# Designing a minibinder against a DUF732 protein

The target is a DUF732 domain-containing protein from Microthrix.

Target sequence: MISVVVATSLCLSGCGGSISKEDFASNFAKSTGSQSSLSEEQAICIGENIYTEAGEEQITEMDGQLSESTTIPKELIAPVAKAGPRCAGAGDVLREQLETQDITAEQVDCIVEAINNDAELNQQVWDALAASYGGDQSKAAALKETIAKTATSCVVG

Starting binder: QNLKNYFKKFRLFQQLVAQMFASIIVIAIRYANDGGGDDEEELEKLLDEKMEEPQEEFQEVLKQQ

Here is the predicted structure of the unmutated complex.
Amino acid sequence: MISVVVATSLCLSGCGGSISKEDFASNFAKSTGSQSSLSEEQAICIGENIYTEAGEEQITEMDGQLSESTTIPKELIAPVAKAGPRCAGAGDVLREQLETQDITAEQVDCIVEAINNDAELNQQVWDALAASYGGDQSKAAALKETIAKTATSCVVG
Amino acid sequence: QNLKNYFKKFRLFQQLVAQMFASIIVIAIRYANDGGGDDEEELEKLLDEKMEEPQEEFQEVLKQQ
Repeated sequence: MISVVVATSLCLSGCGGSISKEDFASNFAKSTGSQSSLSEEQAICIGENIYTEAGEEQITEMDGQLSESTTIPKELIAPVAKAGPRCAGAGDVLREQLETQDITAEQVDCIVEAINNDAELNQQVWDALAASYGGDQSKAAALKETIAKTATSCVVG
Repeated sequence: QNLKNYFKKFRLFQQLVAQMFASIIVIAIRYANDGGGDDEEELEKLLDEKMEEPQEEFQEVLKQQ
């Protein structure tokens, strides 16, 4: 009886092919949180939830691919749309840009809260953001009337 | 490494989309302040006209590789 048990367990220093949830979320937060109105905690939450929704294998595969695309991969669109509402109001994403506009701080707060506190609208805005990150602006354009009505509700009661 | 490129592009599109929504909001507020809040067809035309430039900018960014 010839038993050749080759238990070759090679783990070389620096041997890695996967990215942890914590590393992914930290990198996501560093790339997005410092230049948006989202807090670091919100950005980390979004990154962790994107990782959970997409899964370790898919995240690792995307990190290994050479990409010259100008958009995020299609596989991340649904994870972003699901992750956002768990961690932040979509109005929080818009606040920084709204604050640069010729509207009052009270109007900005009203609009942000109107979006954040309407679960259906909040999800619709996150869906539009996610699709736009993948290069599809049609969902954002389709929300123009809904967003406009929300804004007018903050001018006249 | 490749995820850093995706995150950089994520931020770019986030800014473009946020500006698109901000433009919609500003136009709606100005229209309501001017007493036009009961003419939804006129507001829709104003929004469509205002949306052309942001949508064109979005498409220009998509063409860059």

Nothing here is measured in a lab: a model predicts each structure and judges each outcome from the interface.

## Along the binder's first helix

Problem: In round 1, what does N5D/F7H do to the starting design?

Solution: It performs about the same in silico, so the start remains the incumbent, the best design so far. Histidine loses phenylalanine's contacts with target F24, N27 and F28, keeping S31 and adding K30. Binder position 5 has no stable partner either way.

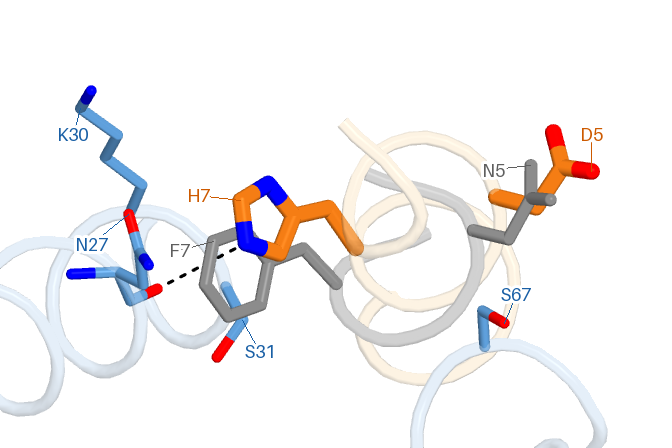
F7H and N5D near target N27, K30, S31 and S67, with the old binder overlaid on the new pose, old side chains gray, new ones orange and target residues blue. Throughout, dashed lines are the polar contacts of just the one model drawn; the text follows the consensus of the predictions, so the two can differ.

Problem: How does L3F/F13L fare in round 2?

Solution: By the model, binding is about as likely, and the incumbent stays. The ring at binder position 3 adds target I19, I59 and M62, while the smaller leucine at 13 gives up target T70 and T71. The effects may cancel.

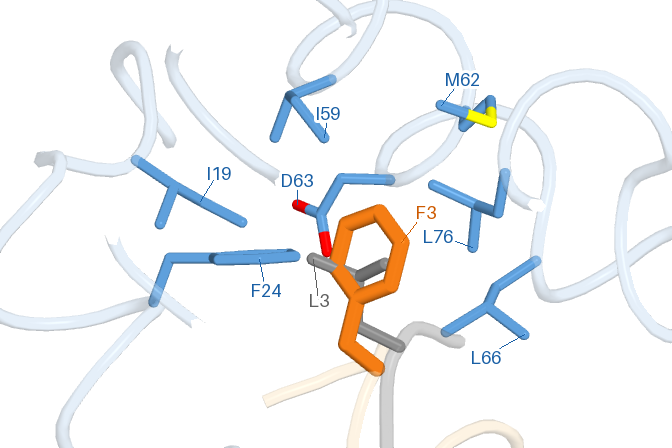
L3F among target I19, F24, I59, M62 and D63.

Problem: What comes of Q1H/I24M in round 3?

Solution: The pair underperforms in silico and is dropped. Binder I24 rests against target K144, I147 and A148, whereas methionine only grazes A140 and I147. Binder position 1 hardly participates, so losing the branched side chain's fit is the likelier cause.

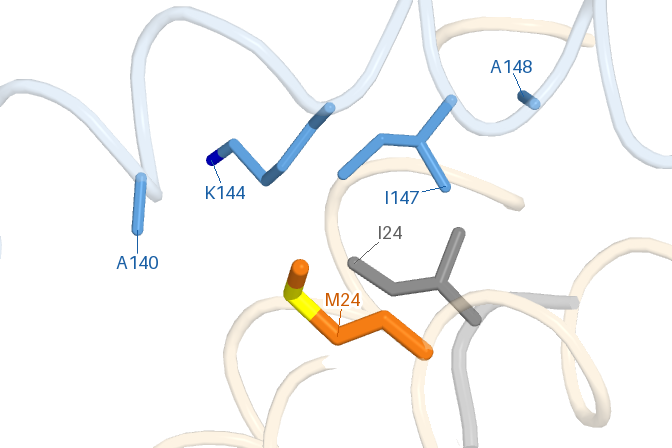
I24M beside target A140, K144, I147 and A148.

Problem: Round 4 tries Q14N/N33D; what follows?

Solution: It ties in silico and is not kept. The shorter amide at binder position 14 hydrogen-bonds to target Y133 but no longer reaches V93, perhaps an even trade. Binder position 33 merely brushes target V155 in both forms.

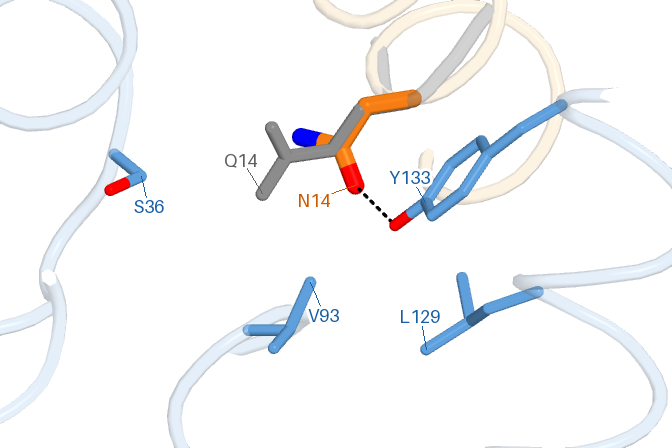
Q14N near target V93, L129 and Y133.

Problem: Where does K9Y/Q15A leave the design in round 5?

Solution: It is about as likely to bind, by the model, so nothing carries forward. Tyrosine stays against target T70 but loses lysine's hydrogen bond to the S69 backbone, which thus seems dispensable. Binder position 15 remains peripheral.

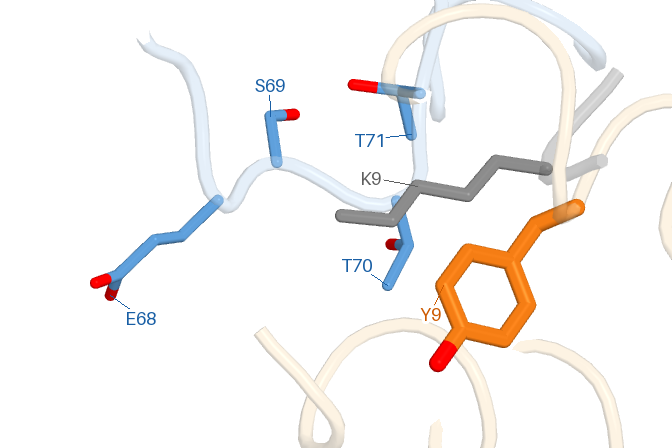
K9Y beside target E68, S69, T70 and T71.

Problem: What is the effect of Y6F/R11K in round 6?

Solution: The result is level in silico, and the incumbent holds. Without its hydroxyl, binder residue 6 trades a hydrogen bond with target S67 for nonpolar contact with I72 and L76. At binder position 11, the hydrogen bond moves from target Q35 to S34.

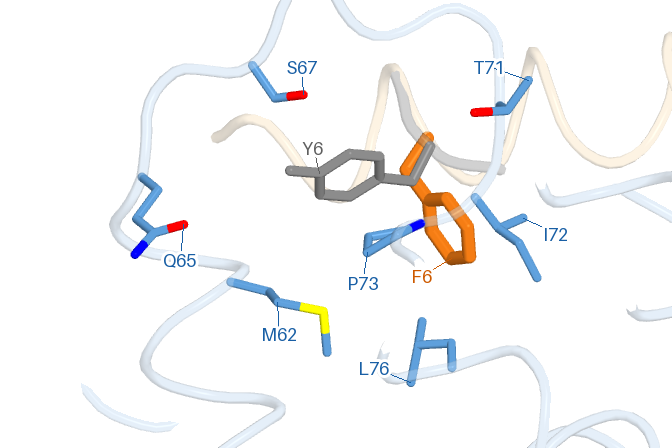
Y6F near target S67, I72, P73 and L76.

## The binder's phenylalanines

Problem: How does the design respond to F21V/F58E in round 7?

Solution: By the model it is far less likely to bind, and the pair is discarded. Binder F21 normally sits among target L94, A140, L143 and I147, while binder F58, on helix 2, covers target S132, G135 and Q137. The mutant cannot be placed reliably, so lost hydrophobic packing is only a plausible explanation.

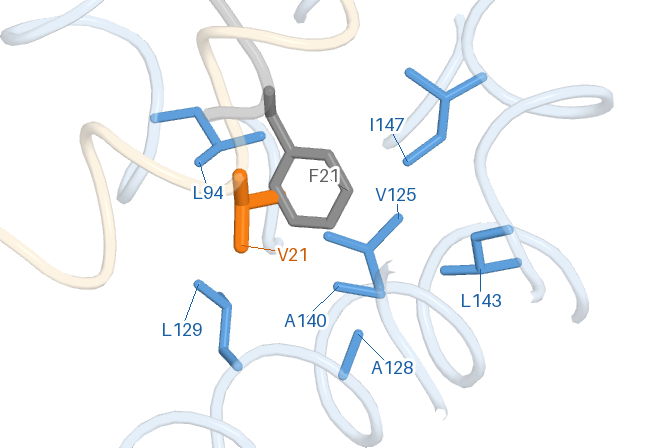
F21V with target L94, A140, L143 and I147.

Problem: What happens with F7L/F13L in round 8?

Solution: It roughly matches the incumbent in silico and is set aside. Binder L7 loses target F24 but retains N27, F28 and S31, and binder L13 keeps only target Y133. Leucine apparently supplies enough nonpolar surface here.

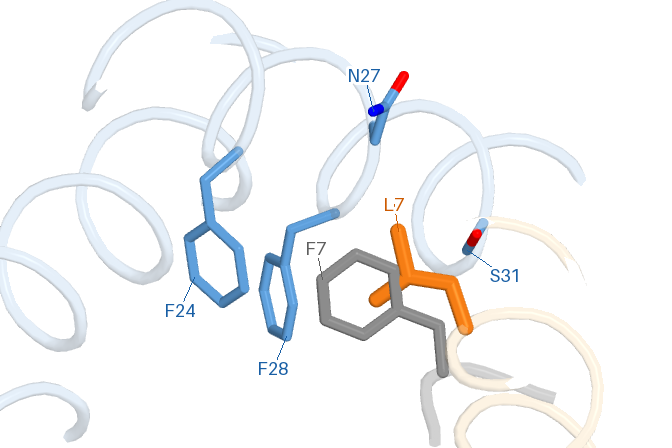
F7L beside target F24, N27, F28 and S31.

Problem: And F7L/I29F, in round 9?

Solution: This combination underperforms in silico and is dropped. Binder L7 now touches only target N27, while binder F29 gains target I111 and C154 but loses A151. Since round 8 tolerates F7L, suspicion falls on the bulky F29 or the pairing.

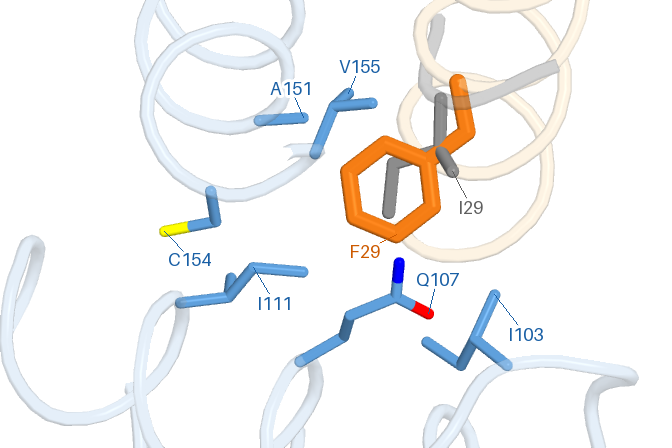
I29F among target I103, Q107, I111, A151, C154 and V155.

Problem: What does F10G/Q15K bring in round 10?

Solution: It outperforms the start in silico and becomes the incumbent. Glycine gives up the ring's contacts with target F28, T32, I72, V80 and Y133, and its backbone hydrogen-bonds to that of target T70. Binder L3 gains target I59 and M62, and binder F7 now reaches target V80 and Y133. Removing bulk may let the helix reseat. Binder K15 only skims target Q97, though neither mutation is tested alone.

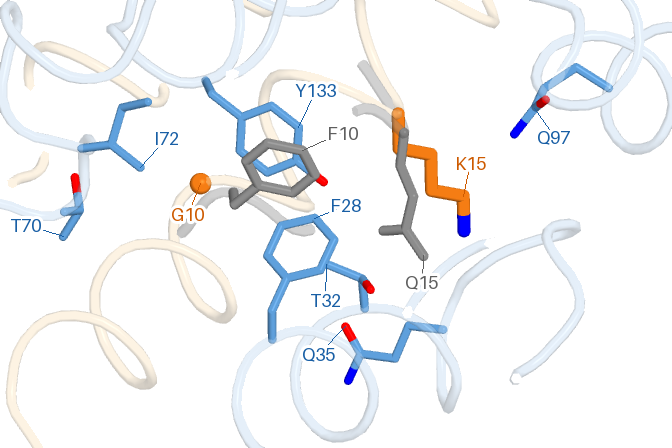
F10G and Q15K with target F28, T32, T70, Q97 and Y133.

## The middle of helix 1 and the binder's C-terminus

Problem: In round 11, how does M20F/Q65S compare?

Solution: Binding is less likely, by the model, so the incumbent stands. Binder F20 lies against target A140 and A141, which methionine scarcely reaches. Serine loses glutamine's hydrogen bond to target T70, and binder F7 leaves target V80 and Y133. Those losses may outweigh the gain.

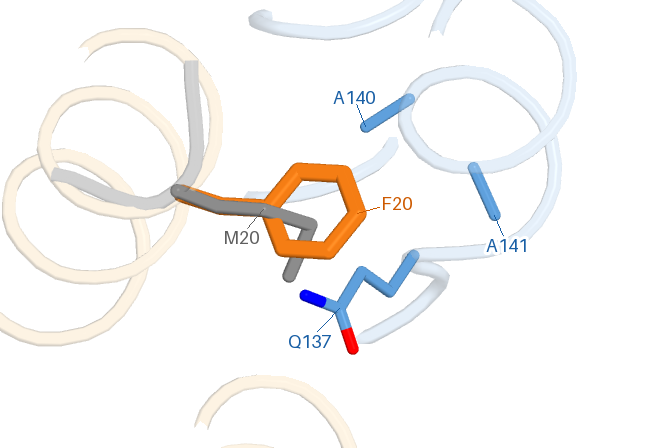
M20F beside target Q137, A140 and A141.

Problem: What results from F21V/A22L in round 12?

Solution: It underperforms by a wide margin in silico and is rejected. Valine keeps target L94 and I147 but loses the ring's reach to V125, A128, A140 and L143. Leucine exchanges target Q101 for L94 and L98. Both F21V variants fare badly, suggesting an underfilled pocket, although each carries another mutation.

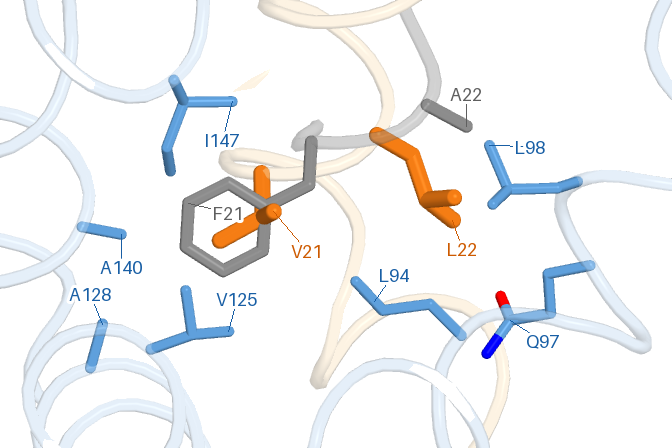
F21V and A22L among target L94, L98, V125, A128, A140 and I147.

Problem: How does round 13 turn out with I24Y/Q65Y?

Solution: The model rates it less likely to bind, and it is not kept. Binder Y24 hydrogen-bonds to the backbone of target A140 but loses A148, while binder M51 parts from target A141 and K144. Binder Y65 stays on target T70. As in round 3, compact isoleucine seems the better fit.

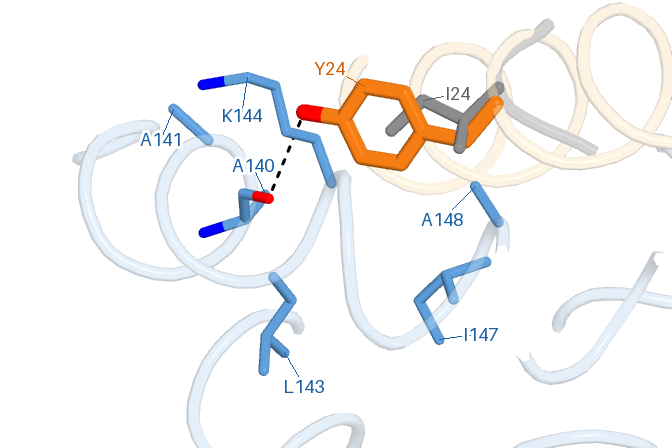
I24Y near target A140, A141, K144, I147 and A148.

## Across the binding face

Problem: What does K4S/Y6A, near the binder's N-terminus, do in round 14?

Solution: The design is more likely to bind, by the model, and takes over as incumbent. Serine hydrogen-bonds to the backbone of target N27, a residue lysine simply leans on. Alanine keeps target I72, shedding S67, S69 and P73, and binder F7 gains target I50. Smaller side chains may again let the helix settle, but the credit cannot be divided.

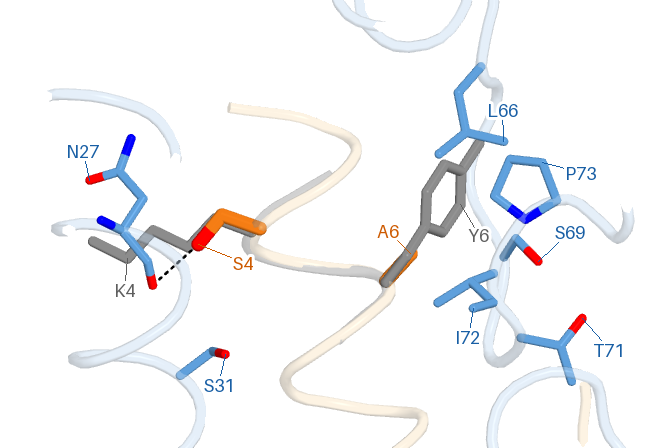
Y6A and K4S with target N27, S69, I72 and P73.

Problem: Round 15 introduces V17T/V26E; what is the verdict?

Solution: It draws level in silico, leaving the incumbent in place. Threonine adds hydrogen bonds to target S132 and Q137 but loses valine's contact with A140. Glutamate keeps target Q101 and bonds to the D102 backbone, close to that residue's negative charge. Repulsion and the cost of shedding water may offset the new bonds.

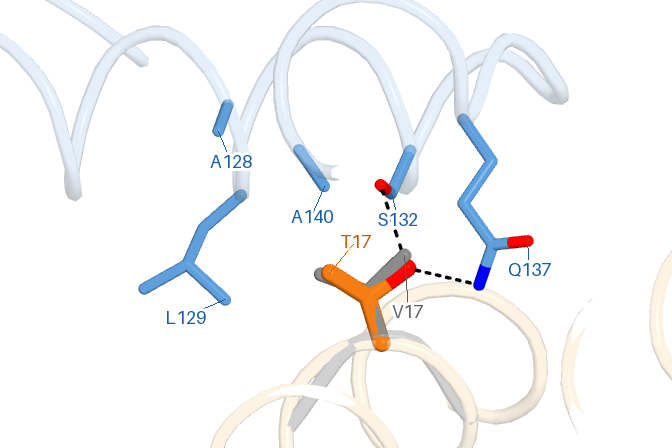
V17T near target S132, Q137 and A140.

Problem: How does F7L/M51I perform in round 16?

Solution: It heavily underperforms in silico and is dropped. Binder F7 by now nestles among target F28, I50, I72, L76, V80 and Y133, of which leucine retains only F28 and Y133. Binder I51 preserves methionine's contacts with target A141 and K144. The ring at binder position 7, replaceable earlier, probably matters once binder F10 is gone.

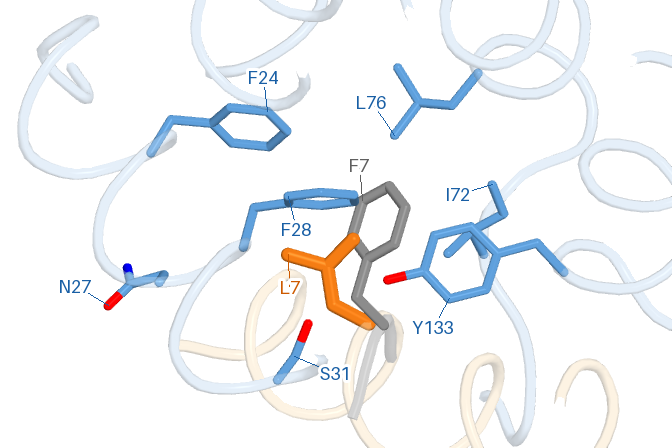
F7L among target F28, I72, L76 and Y133.

Problem: What follows from R11A/A32V in round 17?

Solution: By the model, binding is far less likely, and the incumbent remains. Binder A11 still touches target T32 and Q35, and binder V32 meets target T152 and V155 more fully than alanine does. These local contacts do not explain the drop, though binder L3 losing target I59 and M62 hints at a shifted helix.

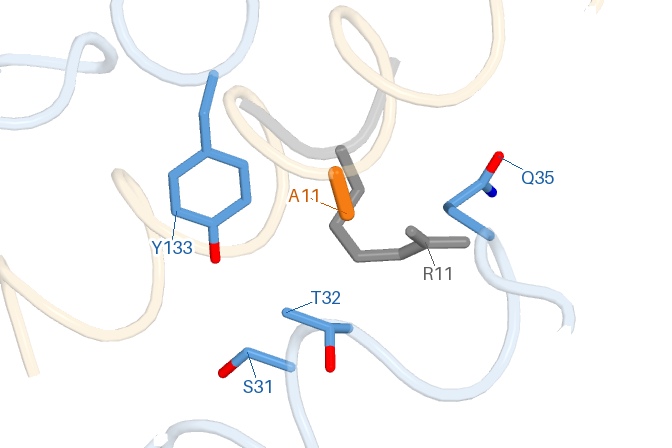
R11A beside target S31, T32, Q35 and Y133.

## The whole interface

The best design is that of round 14, carrying K4S/Y6A/F10G/Q15K. It far outperforms the start in silico, with a confidently predicted interface.

Final binder: QNLSNAFKKGRLFQKLVAQMFASIIVIAIRYANDGGGDDEEELEKLLDEKMEEPQEEFQEVLKQQ

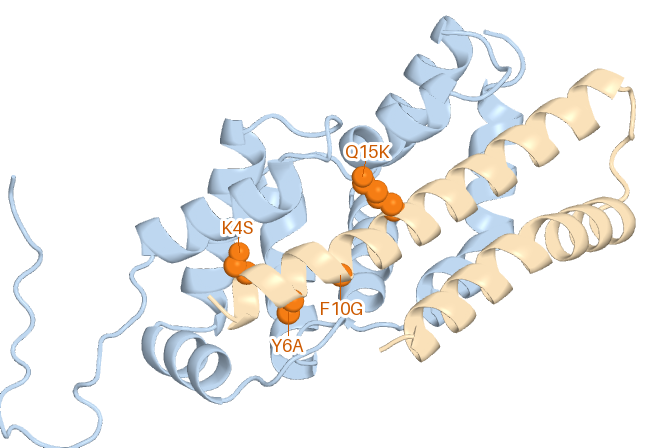
The final complex, with the target pale blue, the binder pale orange and side chains that differ from the start as orange spheres.

The predictions favor a long helix with a hydrophobic face. Binder L3 and aromatic F7 occupy the target patch around F28, I59 and L76. Binder F21 fills the pocket between target L94, V125 and I147, followed by the binder's branched I24, I25 and I29. On helix 2, binder E44 and D48 form salt bridges with target K144, and binder F58 covers target G135 to Q137.

The model also prefers small residues at binder positions 4, 6 and 10, while extra hydrogen bonds at 14, 17 and 26 bring no evident gain. It disfavors designs that shrink binder F21, shrink F7 once position 10 is glycine, replace I24, put rings at 20 or 29, or carry R11A/A32V. Because every mutation comes paired, these preferences for single positions remain inferences.